# A nanobody against a DUF4351 domain-containing protein

The target is a DUF4351 domain-containing protein from a Chloroflexota bacterium.

Target sequence: MDEMLRNTPAYQKILKEGRAEGLEEGLEKGLEKGLEVGRQETLQRELQRQREALLDVIRARFPKIVRQAKKQVASIEDTSILLHLIIKMTTVPTAEEATQLLLDANEDEEQS

Starting nanobody, numbered sequentially along the chain: EVQLVESGGGLVQAGGSLRLSCVASGISISSILMAWYRQPPGNERDWVATIISTGTFYADSVKGRFTVSRDNAKNTLYLQMNSLEPEDTATYYCWDIIRQIWGQGTLVTVSS

This is the structural model for those sequences.
Amino acid sequence: MDEMLRNTPAYQKILKEGRAEGLEEGLEKGLEKGLEVGRQETLQRELQRQREALLDVIRARFPKIVRQAKKQVASIEDTSILLHLIIKMTTVPTAEEATQLLLDANEDEEQS
Amino acid sequence: EVQLVESGGGLVQAGGSLRLSCVASGISISSILMAWYRQPPGNERDWVATIISTGTFYADSVKGRFTVSRDNAKNTLYLQMNSLEPEDTATYYCWDIIRQIWGQGTLVTVSS
């Protein structure tokens, strides 16, 4: 019985339309999920890039504080804070001021 | 003697492009951390862009319009400025992050 119905033109039209609708829905949902995962991977990649950049500046200018700074930088999860630190670290005159910038940045992130 | 000399500034109409150069002498820039700043007339010096080993970073106001690059063989840092606006009018300086040295500056004037 099912074989006879599957061979009718009406049934085949319904099956093609159902396949098309299912494919469209699956593609839309797959794209939405893929875009969300891509946004999270992009954020993590940017955080890593900025942490490495900040450490590069500190290593070049204030090598004596690098070990301590690695821990403080790794705990910062906000790209705006990291970018601000990169900018400021390029011009601060002393390692003492550099250390204070890192301390202030961690306090700001904890209060947010 | 270590010097940074900027060049390439001038008068350009809005929507135009300029490429600024910063030539280093007395040092190699192959692994140097460098930045571009600008000082609009009557204002403080503002950060424009930073180039470090792990990437480049831009101020929001220039992102997508300005590009930093370097040519280590020529000991030169570049700032390619596209889609220039009157608000980009400033004296542009390069900055050696490690040595804390400013260049002399090059004036960019963008007319409407």

All structures and binding effects here are computed, so however plausible they seem, none has been measured.

## CDR2 and CDR3

The first design changes S53→H in the binder's CDR2, and predicted affinity increases. Serine hydrogen-bonds to target D56, whereas histidine only grazes it, so the contacts do not explain the gain. This design becomes the current lead.

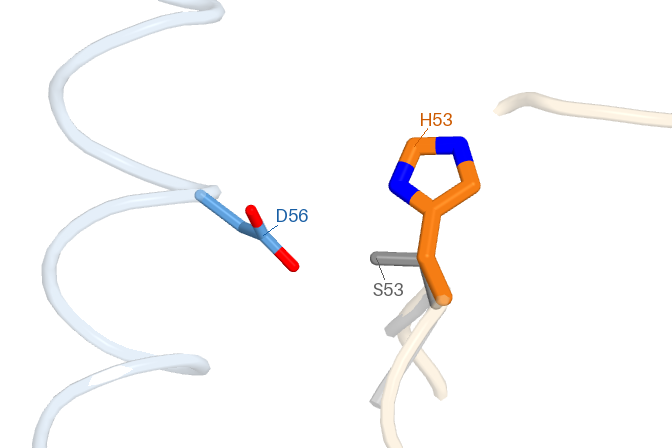
S53→H beside target D56, with the old side chain gray, the new one orange and target residues blue. Only one of the repeated predictions is pictured each time, with dashes for its possible hydrogen bonds; the text counts only contacts that most of the models share.

Combining F57→W in CDR2 with I97→V in CDR3 gives much weaker predicted binding. Binder F57 lies against target R49, Q50, A53, L83 and I86; here tryptophan retains only R49 and A53. Valine, like isoleucine, touches target R61 and T90. The lost packing may matter, but neither change is tested alone, and both are dropped.

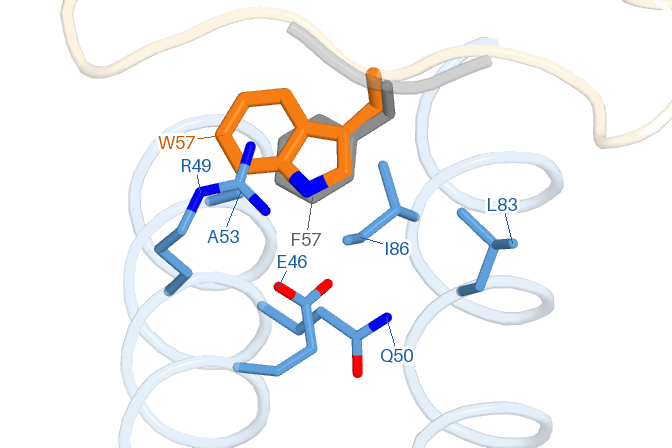
F57→W with target R49, Q50, A53, L83 and I86.

With I52→L and I97→L, the design underperforms badly in silico. Binder L52 keeps target A53 and adds V57. Binder L97 stays on target T90 but trades packing against R61 for a backbone hydrogen bond to it. Leucine branches farther from the backbone than isoleucine, so shape may matter at either site.

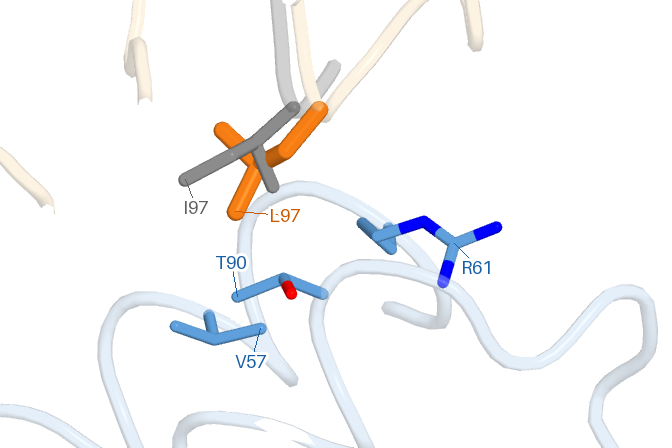
I97→L with target V57, R61 and T90.

## Around target A53 and D56

Next come L33→V in CDR1 and T54→L in CDR2, which are predicted to weaken binding greatly. In the current lead, binder L33 brushes target D56 and A60, while binder T54 skims R49, E52, A53 and D56. The variant cannot be placed reliably on the target, so its contacts are unknown.

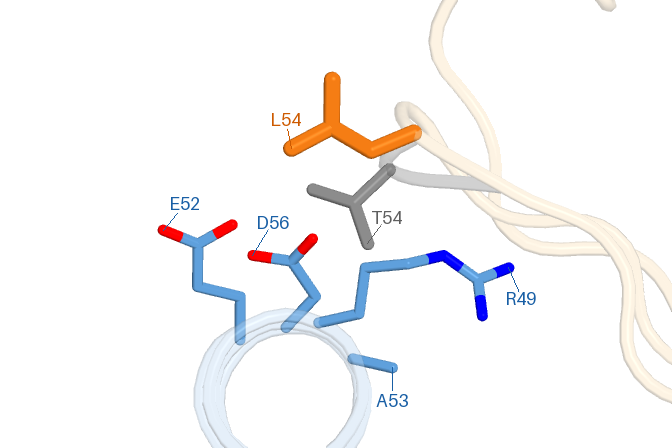
T54→L with target R49, E52, A53 and D56.

For I52→R with W95→H in CDR3, predicted affinity decreases sharply. Binder I52 rests on target A53, and binder W95 lies against T91 while hydrogen-bonding to the backbone of T90. No dependable complex emerges. A charge facing alanine's methyl group could be costly, as could a smaller ring at binder position 95.

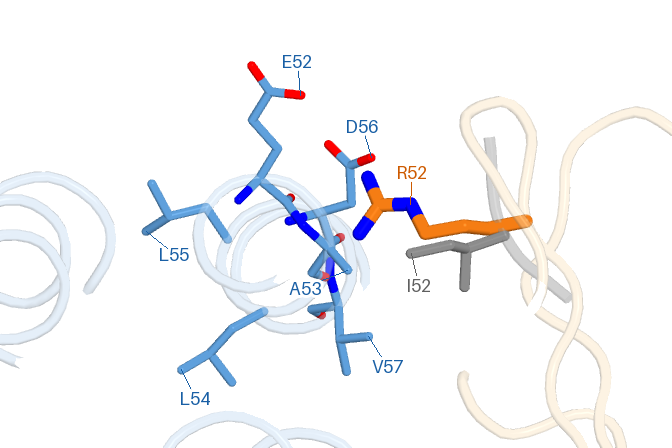
I52→R overlaid on the earlier design's pose, near target A53, D56 and V57.

The design carrying L33→N and I52→P is predicted to bind far more weakly. Again the binding arrangement is uncertain. Asparagine puts a polar group near target A60, and proline constrains the CDR2 backbone while replacing the side chain that covers target A53. Either could be responsible.

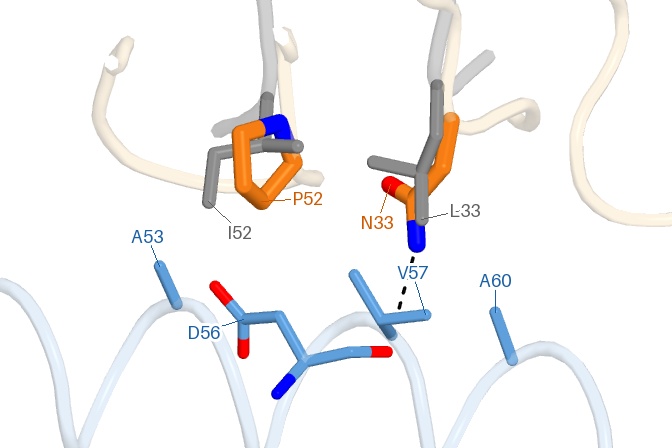
I52→P and L33→N with target A53, D56, V57 and A60.

On its own, I52→M is predicted to weaken binding substantially. Methionine still meets target A53, but binder F57 loses contact with target I86. Being hydrophobic is apparently not enough: isoleucine's particular shape may help seat the neighboring ring. The current lead still carries only S53→H.

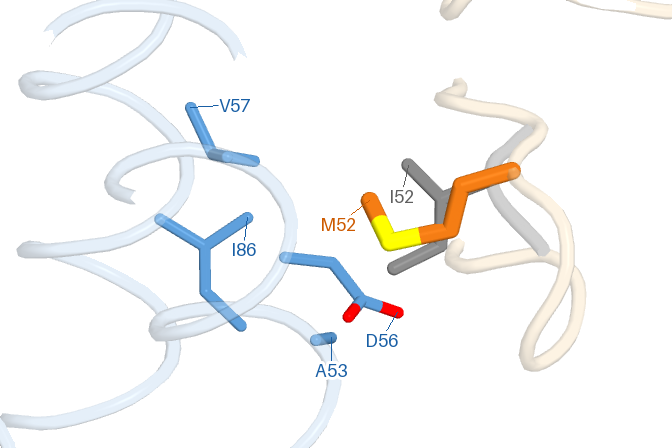
I52→M with target A53, D56, V57 and I86.

## The surface from target R49 to I86

Predicted binding is far weaker with G55→E and F57→D, both in CDR2. Binder G55 lies just within reach of target R49, and acidic residues might in principle pair with that arginine, but no trustworthy pose results. Aspartate is probably a poor substitute for a ring covering target A53, L83 and I86, though the glutamate may also contribute.

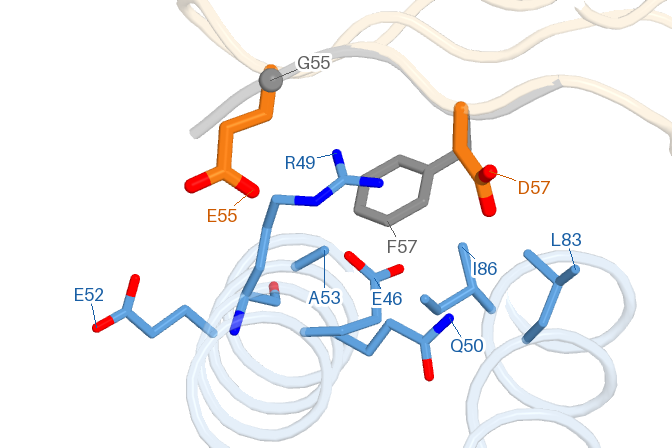
F57→D and G55→E overlaid on the earlier design's pose, near target R49, A53, L83 and I86.

Changing H53→R together with F57→Q also decreases predicted affinity steeply. Arginine replaces a histidine that only skirts target D56, and glutamine removes the aromatic ring. With no reliable pose, a salt bridge to D56 cannot be assessed. The result is consistent with binder position 57 needing a broad nonpolar face.

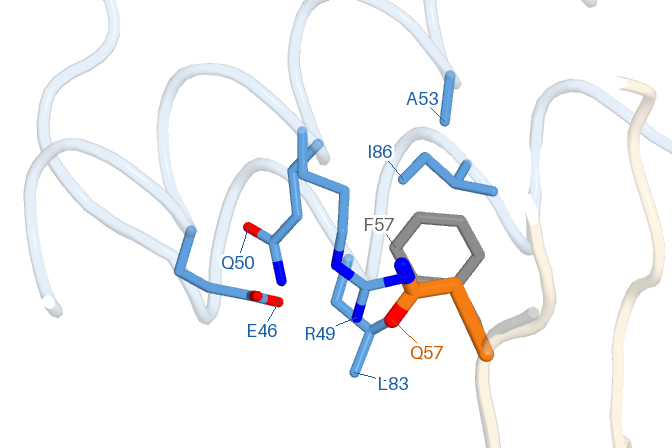
F57→Q overlaid on the earlier design's pose, near target R49, Q50, A53, L83 and I86.

A design with L33→F and F57→W outperforms the current lead in silico. Where leucine brushed target D56 and A60, binder F33 sits firmly against both and against V57. Binder W57 covers target R49, Q50, A53 and L83, although the I86 contact is lost, as is the backbone hydrogen bond from binder T56 to target R49.

The larger ring at position 33 plausibly fills spare room. Since tryptophan fared poorly alongside I97→V, its value may depend on its partners, and neither change can take sole credit. Both enter the current lead.

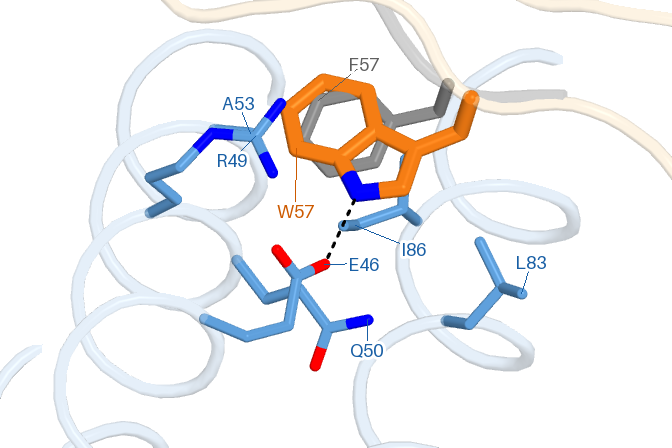
F57→W with target R49, Q50, A53, L83 and I86.

## Polar contacts at target T90 and R49

The single change W95→Y is predicted to weaken binding greatly. Tyrosine preserves the hydrogen bond to the target's T90 backbone and the packing against T91, and binder Y37 even gains a hydrogen bond to T90. These contacts do not account for the loss; tryptophan's larger ring may simply fit better. W95 stays.

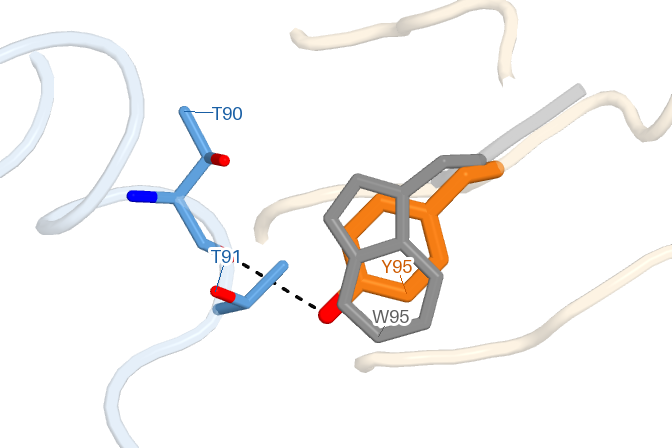
W95→Y with target T90 and T91.

With H53→S and G55→N, predicted binding is stronger. Binder H53, which in the current lead packs against and hydrogen-bonds to target D56, reverts to a serine that scarcely reaches it. Binder N55 adds packing and a hydrogen bond at target R49, whose guanidinium group suits an amide oxygen. Binder I52 also gains target V57, and binder W57 reaches I86. These additions may outweigh the looser D56 contact, and both changes are carried forward.

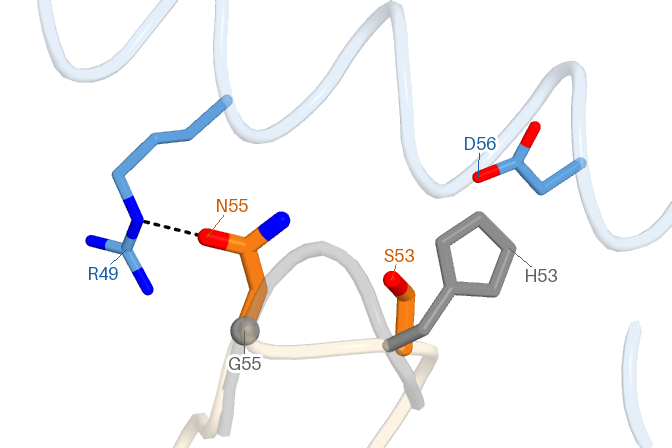
G55→N and H53→S with target R49 and D56.

## The CDR2 contact with target A53 and V57

Predicted affinity decreases markedly with I52→T. Isoleucine now spans target A53 and V57, while the threonine variant has no convincing placement. Threonine keeps the branch near the backbone but is shorter and polar, suggesting that branching alone is insufficient.

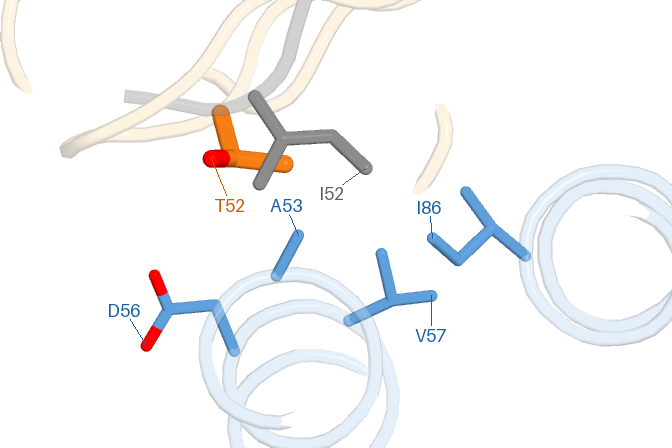
I52→T with target A53, D56, V57 and I86.

Pairing I52→L with T56→S gives a design predicted to bind much more weakly. Leucine keeps target A53 and V57. Binder T56, whose backbone again hydrogen-bonds to target R49 in the current lead, becomes a serine that only grazes it. Either that lost bond or leucine's shape could be the cause, and neither change is kept.

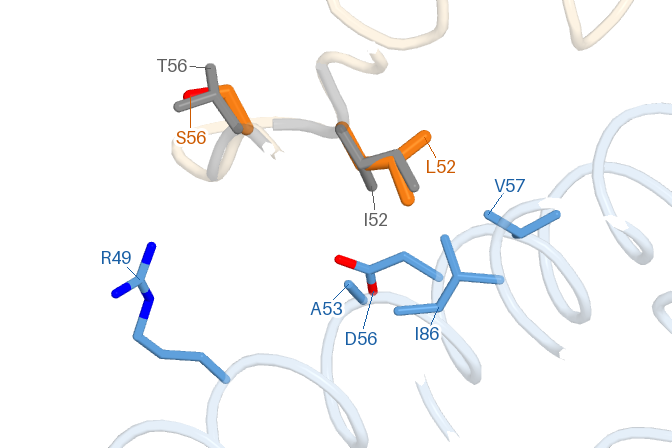
I52→L and T56→S with target R49, A53, D56 and V57.

## CDR3 and target R61

The CDR3 change Q100→L underperforms in silico. Glutamine hydrogen-bonds to target R61 and the T90 backbone, whereas leucine retains only the packing against R61. Binder I97 gains a backbone hydrogen bond to R61, which apparently does not make up for the missing amide.

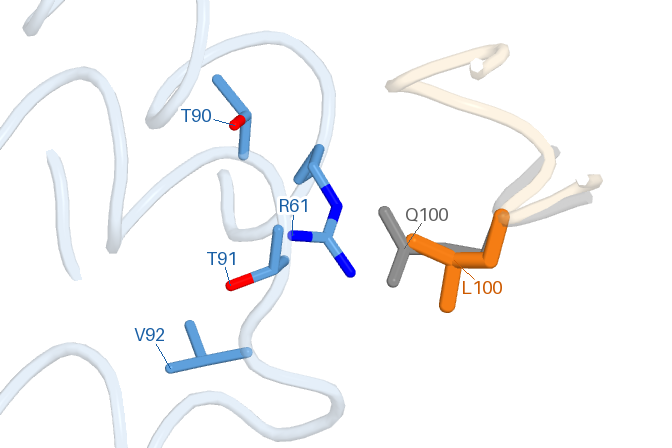
Q100→L with target R61, T90, T91 and V92.

With N55→A and I97→P, predicted binding is much weaker. Alanine gives up asparagine's hydrogen bond and close packing at target R49. Proline keeps target T90 and gains a backbone hydrogen bond to R61, but binder Q100 loses its own bond to R61, and binder I52 loses target V57. Both loops are disturbed, so the cost cannot be assigned to one change.

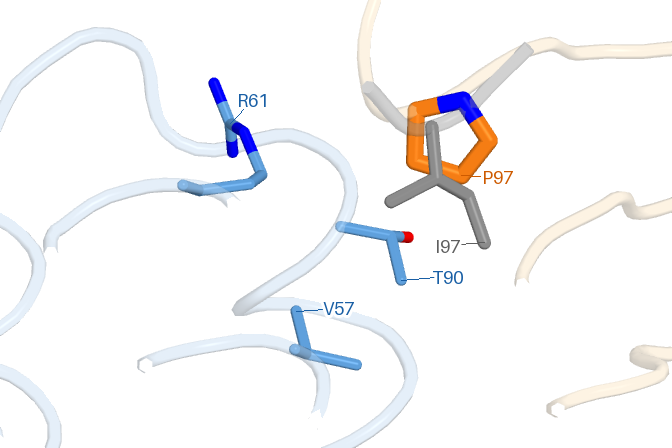
I97→P with target V57, R61 and T90.

## The whole interface

The best design overall carries L33→F, G55→N and F57→W, with serine restored at position 53. It is predicted to bind far more tightly than the starting nanobody, and its modelled interface is confident.

Final sequence: EVQLVESGGGLVQAGGSLRLSCVASGISISSIFMAWYRQPPGNERDWVATIISTNTWYADSVKGRFTVSRDNAKNTLYLQMNSLEPEDTATYYCWDIIRQIWGQGTLVTVSS

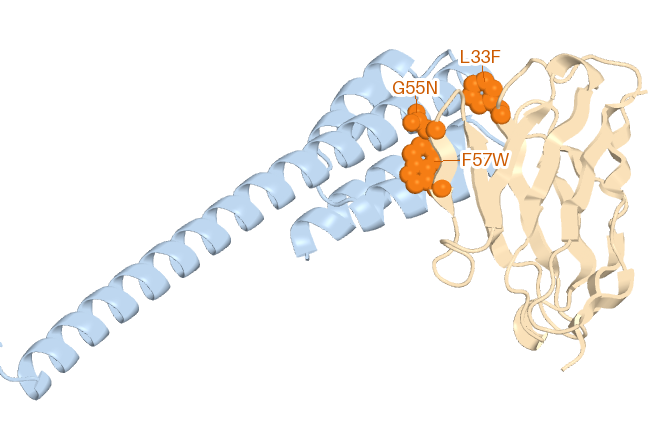
The final complex, with the target pale blue, the binder pale orange and side chains that differ from the start as orange spheres.

The predictions favor covering the target's helical surface with large, well-fitted nonpolar side chains. Binder F33 covers target D56, V57 and A60, and binder W47 covers L83 and I87. Binder W57 spans target R49, Q50, A53, L83 and I86 and hydrogen-bonds to E46. Isoleucine is favored at binder position 52, against target A53 and V57, and tryptophan at 95, against T90 and T91. Binder I97 rests on T90, though its replacements are tested only in pairs.

The favored polar contacts are neutral groups meeting the target's arginines: binder N55 and the T56 backbone at R49, and binder Q100 at R61 and the T90 backbone. Binder position 53 accommodates serine or histidine.

The predictions argue against replacing binder I52 or W95, even with similar residues, and against removing the amide of Q100. Less directly, because the evidence comes from paired changes, they disfavor smaller side chains at position 33 and nonaromatic polar ones at 57.